Researcher: This site on terminase asks a binder to cover exposed strands where hydrophobic side chains lie among charged ones, without stranding a charge away from water.

The target sequence is: MEVIRGNKTLSGTWGELWINGEKIFEFSKIEMKVTANREDVQLGIDVDSKITGLKGEGSYTVKKVYTRAKEILENWKKGMDVRAEVIAKLADPDAVGGQIERWACDNVWHNEIPVVNWEKGGIIEEEVSIGFTPSDLQNLDAVA

The starting minibinder, of 80 residues, is: SEAVEREAREVAREGRRVVRELREHVERGSLSLAVVRRLRKRLLDIAVRIRDDRLFEAFQPQQHGVHEYLAAANRRLEAQ

Backbone model:
Amino acid sequence: MEVIRGNKTLSGTWGELWINGEKIFEFSKIEMKVTANREDVQLGIDVDSKITGLKGEGSYTVKKVYTRAKEILENWKKGMDVRAEVIAKLADPDAVGGQIERWACDNVWHNEIPVVNWEKGGIIEEEVSIGFTPSDLQNLDAVA
Amino acid sequence: SEAVEREAREVAREGRRVVRELREHVERGSLSLAVVRRLRKRLLDIAVRIRDDRLFEAFQPQQHGVHEYLAAANRRLEAQ
Repeated sequence: MEVIRGNKTLSGTWGELWINGEKIFEFSKIEMKVTANREDVQLGIDVDSKITGLKGEGSYTVKKVYTRAKEILENWKKGMDVRAEVIAKLADPDAVGGQIERWACDNVWHNEIPVVNWEKGGIIEEEVSIGFTPSDLQNLDAVA
Repeated sequence: SEAVEREAREVAREGRRVVRELREHVERGSLSLAVVRRLRKRLLDIAVRIRDDRLFEAFQPQQHGVHEYLAAANRRLEAQ
């Protein structure tokens, strides 16, 4: 196995977040994960495992530059669950062969929004909780 | 380069196909939730597959209006 030098490891500094076709410049973090729900299945003397569902969860963190919660909360109060397109991109110039990694997801919903979480003297960051259906998550470019 | 110009033409053609199909469904009154989800997925597929990064960054703003229209249609159709 070839030894990978430190400059060939990927850095999150080059991460980008696009929501509904717009780049989120104040972005600092994006997490999207898929969890398998499982149940035991008795097969004679053996116990096997069956996936009963897949759940998509995540969050993104942005520096606060406007009242993000207002629009989302107003929509929720009207019974409107506005869904978003999310593209997460990593384009580290040190990546092997200049490779770019992109993940896209449609129908992303919000689970939680920060309304008030302020600390005197600091830059406010907002962590926004999201959900998605794993079938809507896709990857076309991966770093190998 | 020629490879990037070829990719740009292909991306533009695919984008126009999505808009044309959307327009046809709107005109015929056949815009269903399934059609909206399929068209949104096609736009995502185009964007994710773009190899030239400058083309990707140019394409994203161009799709914003179509994406917003499809999102609104999705909400309206889900309410039915």

Modeller: All structures here are predictions, and every binding outcome is computed from their interfaces rather than measured.

Researcher: How does the first trial, R40K/I50D/D53F, fare?

Modeller: It comes out behind in the prediction, with no reliable placement. In the starting design, loop residue I50 makes a backbone hydrogen bond to target R102, and D53 forms a salt bridge with target K89. Phenylalanine cannot keep that bridge, though any of the swaps could be responsible.

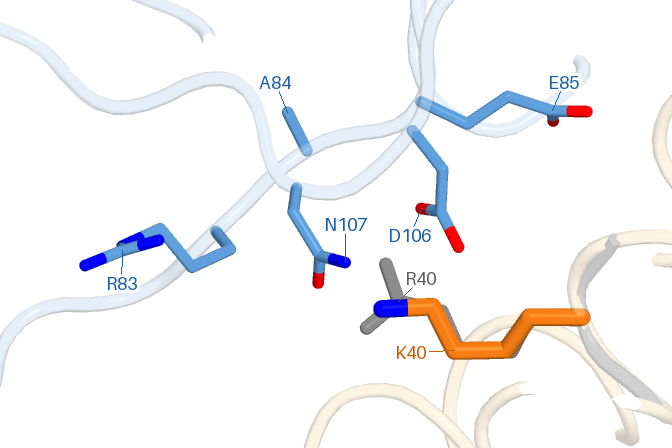
R40K overlaid on the earlier pose near target E85 and D106, with the old side chain gray, the new orange and target residues blue. Each close-up shows one of several predicted models, with close polar atoms joined by dashes; the description keeps to bonds found in a majority of the models.

Researcher: What about V48I/I50V/H64K?

Modeller: It is expected to be a weaker binder. V48 on binder helix 2 originally rests against target A104 and L140, and H64 on helix 3 against target E22. The variant's pose is uncertain, leaving the cause open.

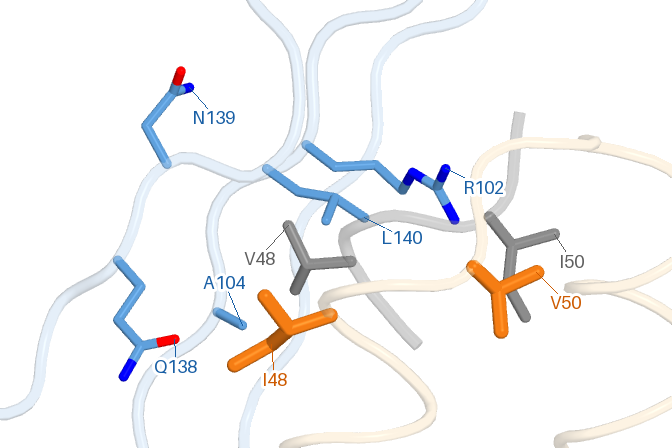
V48I/I50V near target R102, A104 and L140.

Researcher: And K41L/D45N, on helix 2?

Modeller: The pair is predicted to be tolerated, without gain, so the start remains the working design. N45 keeps the hydrogen bond from D45 to target Q138, suggesting the charge is dispensable. Leucine, like lysine, only grazes target D106 and Q138.

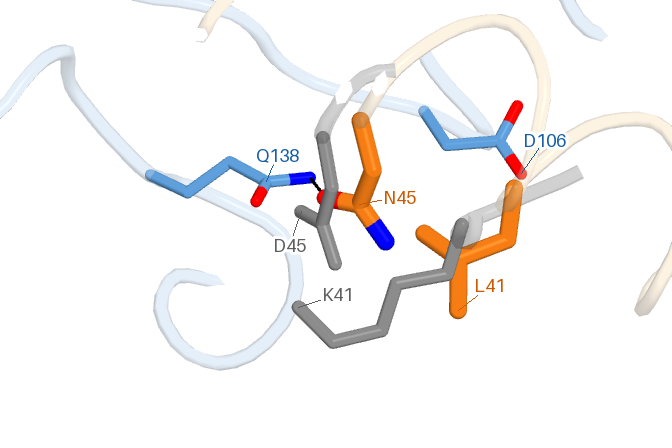
K41L/D45N beside target D106 and Q138.

Researcher: What does D45A/V48I do?

Modeller: It comes out about level in the prediction and is not kept. The larger I48 extends its packing to target R102, W103 and N139, while alanine gives up the hydrogen bond to target Q138. These effects may cancel.

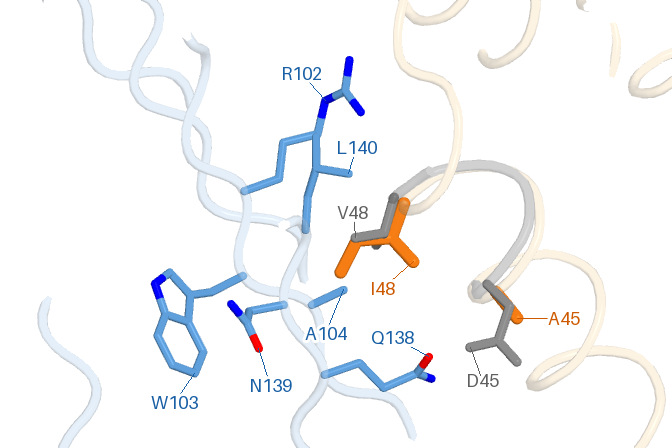
D45A/V48I with target R102, W103, Q138 and L140.

Researcher: And E57K/H64N, on helix 3?

Modeller: The modelled interface deteriorates, and no dependable pose emerges. Binder E57 ordinarily lies against target W18 and pairs with target K89. Lysine might repel K89, despite nearby target E16, but H64N could also contribute.

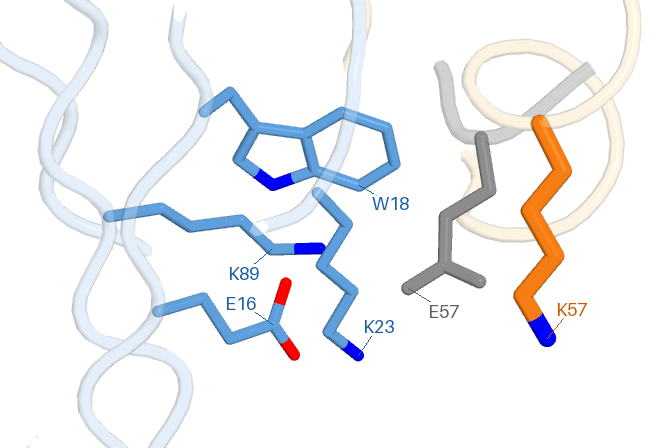
E57K overlaid on the earlier pose near target E16, W18 and K89.

Researcher: How does R37M/F56I/R75K compare?

Modeller: It is predicted to be damaging, with the binder's position unresolved. In the working design, F56 sits among target W18, I87, K89 and R102, a space isoleucine may fill poorly. Binder R75 also touches target V82, while R37 has no steady partner, so the blame may be shared.

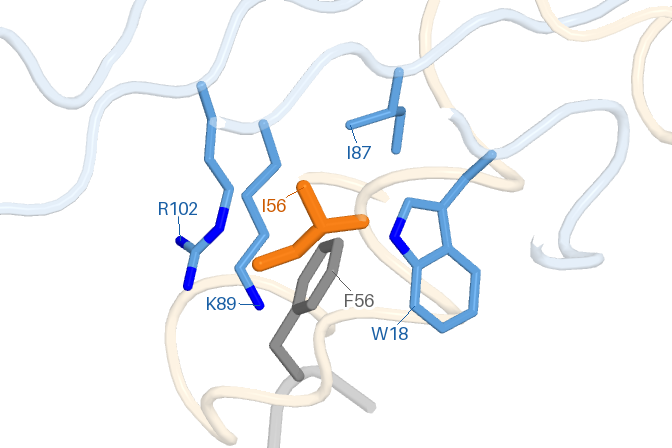
F56I overlaid on the earlier pose among target W18, I87, K89 and R102.

Researcher: What happens with K41G/L44Y/I50Y?

Modeller: This trial falls behind in the prediction and yields no trustworthy pose. Binder L44 normally nestles against target E85, I87 and D106. Tyrosine may crowd that spot and glycine may loosen helix 2, but no swap is isolated.

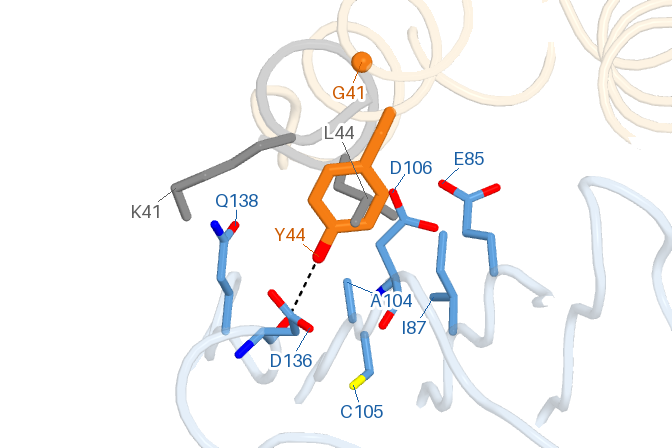
K41G/L44Y near target E85, I87, D106 and Q138.

Researcher: And L44Q/D45A/V48I?

Modeller: A weaker binder is expected, with no clear placement. Since D45A/V48I alone is tolerated, the loss points to L44Q. A polar amide probably substitutes poorly for leucine's hydrophobic packing.

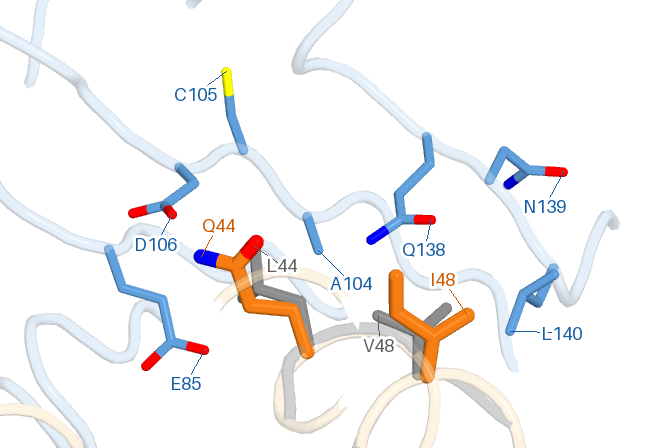
L44Q/V48I overlaid on the earlier pose near target E85, A104 and L140.

Researcher: What about R40K/V48I?

Modeller: It comes out ahead in the prediction and becomes the working design. I48 keeps target A104 and L140 and adds Q138, plausibly filling the surface better. K40 lacks steady contacts where arginine brushed target R83, A84 and E85. Elsewhere, binder H64 gains target G21 and binder R75 leaves target V82. Neither swap earns sole credit.

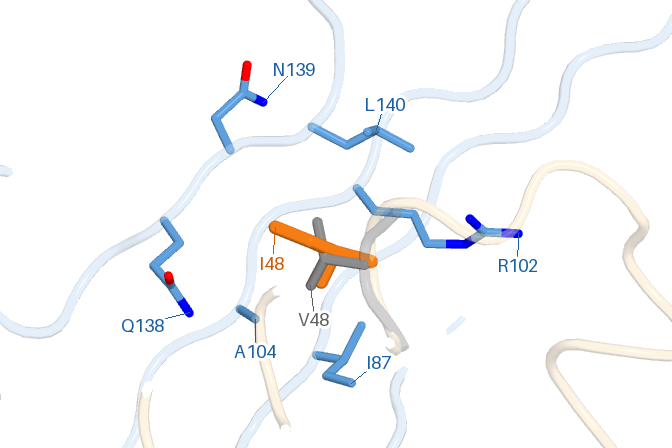
V48I beside target A104, Q138 and L140.

Researcher: From there, what does D53E/E57I/H64F do?

Modeller: The modelled interface deteriorates sharply, leaving no credible pose. In the working design, D53 bridges to target K89 and R102, E57 touches target W18, and H64 hydrogen-bonds to the backbone of target N20. Phenylalanine cannot make that bond, and the longer glutamate may misalign the bridges.

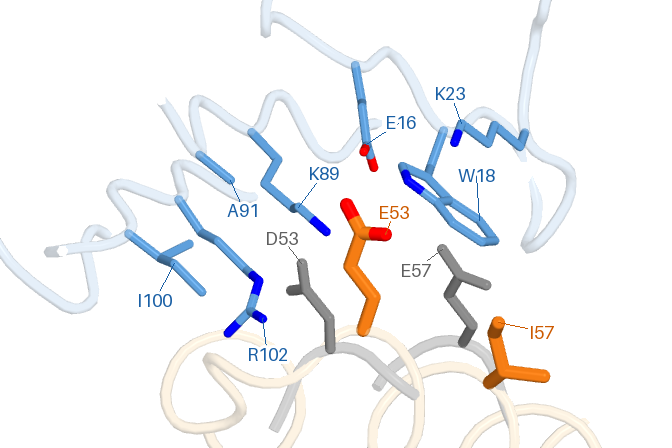
D53E/E57I overlaid on the earlier pose near target W18, K89 and R102.

Researcher: And L44R/D53E?

Modeller: This is expected to be a much weaker binder, and its placement is uncertain. Arginine might seem suited to target E85 and D106, but losing leucine's packing against them may cost more than charge pairing returns. D53E is also a suspect.

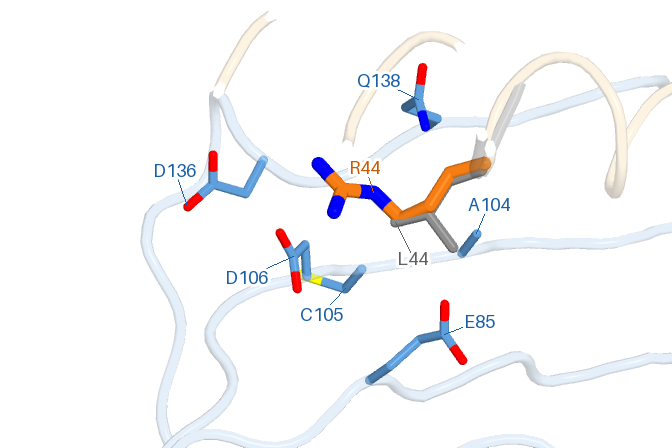
L44R overlaid on the earlier pose near target E85 and D106.

Researcher: How about F56W/H67K?

Modeller: It lands far behind in the prediction, without a settled pose. Binder F56 fits against target W18, I87 and R102, whereas H67 only skims target E85. An oversized ring is therefore a plausible cause, though unproven.

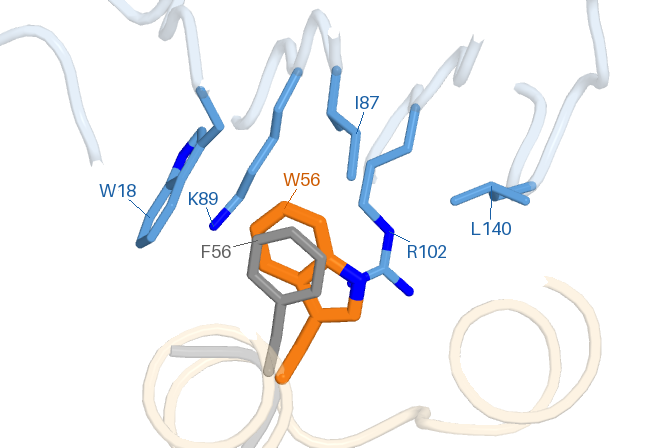
F56W among target W18, I87, K89 and R102.

Researcher: What comes of K41T/L44K?

Modeller: The pair is predicted to be severely damaging, and the new contacts cannot be read reliably. Binder K41 hardly reaches target Q138, so suspicion falls on placing a charge where L44 packs.

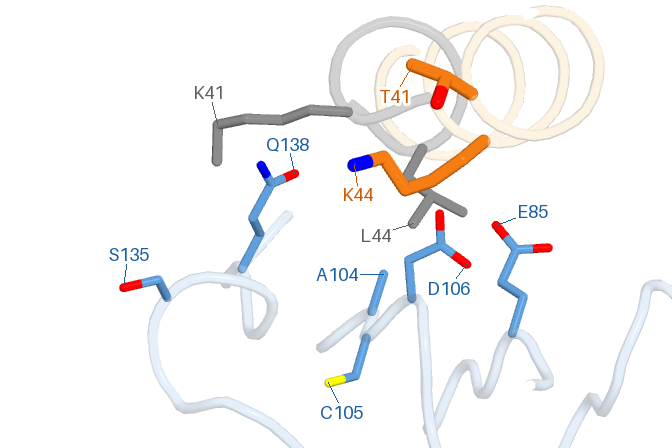
K41T/L44K near target E85, D106 and Q138.

Researcher: And D45S/Q60L/Q63M?

Modeller: The modelled interface improves greatly, and all three swaps join the working design. On helix 3, L60 retains glutamine's contacts with target W18 and G21 and also reaches I87. M63 trades a hydrogen bond to target E85 for packing, while S45, like the aspartate it replaces, only brushes target Q138. Better hydrophobic coverage may explain the gain, but binder R37 also acquires a salt bridge to target D136, and K41 gains hydrogen bonds to target S135 and Q138.

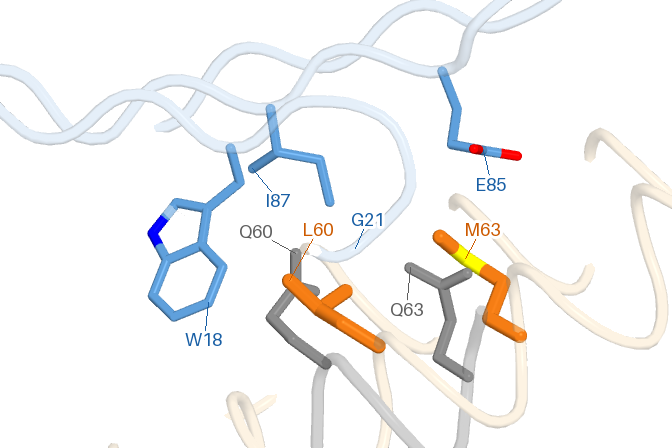
Q60L/Q63M with target W18, G21, E85 and I87.

Researcher: How does R37E/K41R/I48Y fare?

Modeller: A much weaker binder is expected, with no convincing pose. Glutamate reverses the charge that pairs with target D136, and arginine may disturb the bond to target S135. Tyrosine may also overfill the seat of I48 between target R102, A104 and L140.

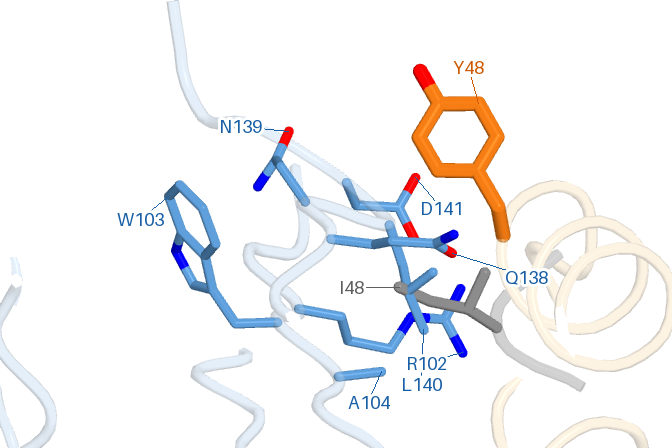
I48Y among target R102, W103, A104 and L140.

Researcher: What about L44F/H67N?

Modeller: It comes out far behind in the prediction, and the binder shifts. F44 keeps target I87 and D106 but exchanges A104 and C105 for E85, perhaps because the ring cannot sit as leucine does. N67 loses histidine's hydrogen bond to target E85, and the bridge from binder R37 to target D136 disappears.

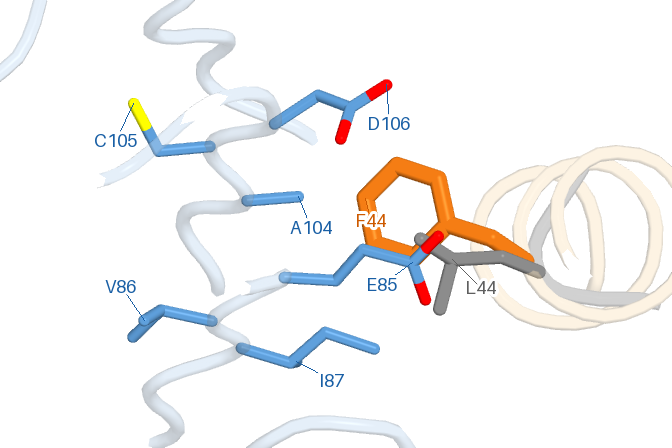
L44F near target E85, I87 and D106, with the old binder overlaid on the new pose.

Researcher: And R37Q/A47L?

Modeller: The modelled interface deteriorates markedly. Q37 loses the salt bridge to target D136, while L47, like alanine, scarcely meets target I87. The missing charge may matter, but binder L44 also loses packing on target I87 and C105, so A47L could act indirectly.

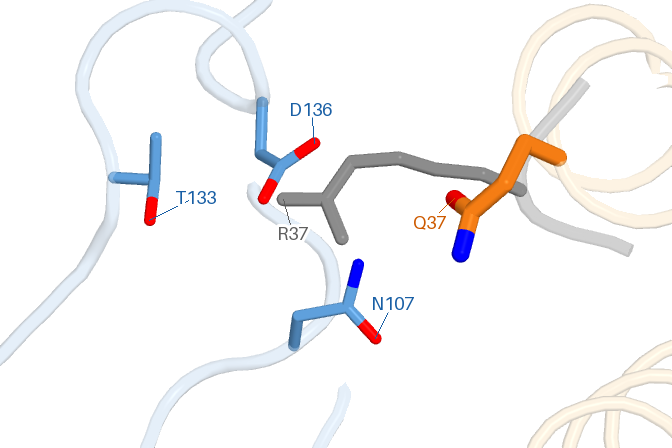
R37Q near target N107, T133 and D136.

Researcher: Which design is best overall?

Modeller: The one carrying R40K/D45S/V48I/Q60L/Q63M, which is expected to be a much stronger binder than the start.

Its sequence is: SEAVEREAREVAREGRRVVRELREHVERGSLSLAVVRRLKKRLLSIAIRIRDDRLFEAFLPQMHGVHEYLAAANRRLEAQ

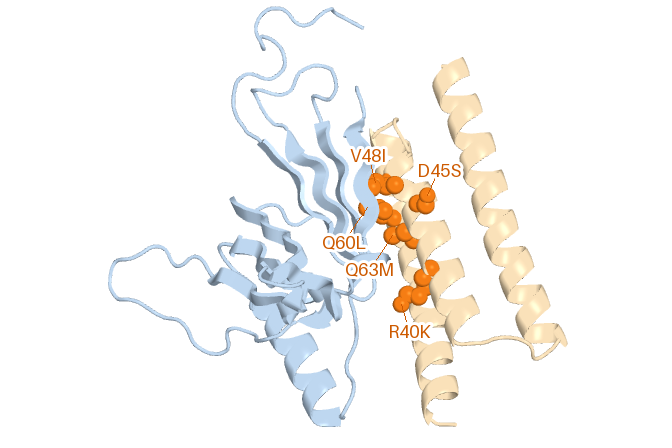
The final complex, with the target pale blue, the binder pale orange and side chains that differ from the start as orange spheres.

Researcher: What does this target want from a binder?

Modeller: The predictions favor a closely fitted hydrophobic centre. On binder helix 2, L44 covers target I87 and A104, and I48 lies between target R102 and L140. On helix 3, F56 and L60 cover target W18 and I87, with M63 against target E85.

Around that centre they favor matched polar partners: positive R37 for target D136, negative D53 for target K89, and hydrogen bonds from K41 to target S135, H67 to target E85, and the backbone at I50 to target R102.

They disfavor a polar residue at binder position 44. Charged or aromatic residues there, a resized F56, tyrosine at 48, and replacements of R37 or D53 also look best avoided, although that evidence comes from combined swaps.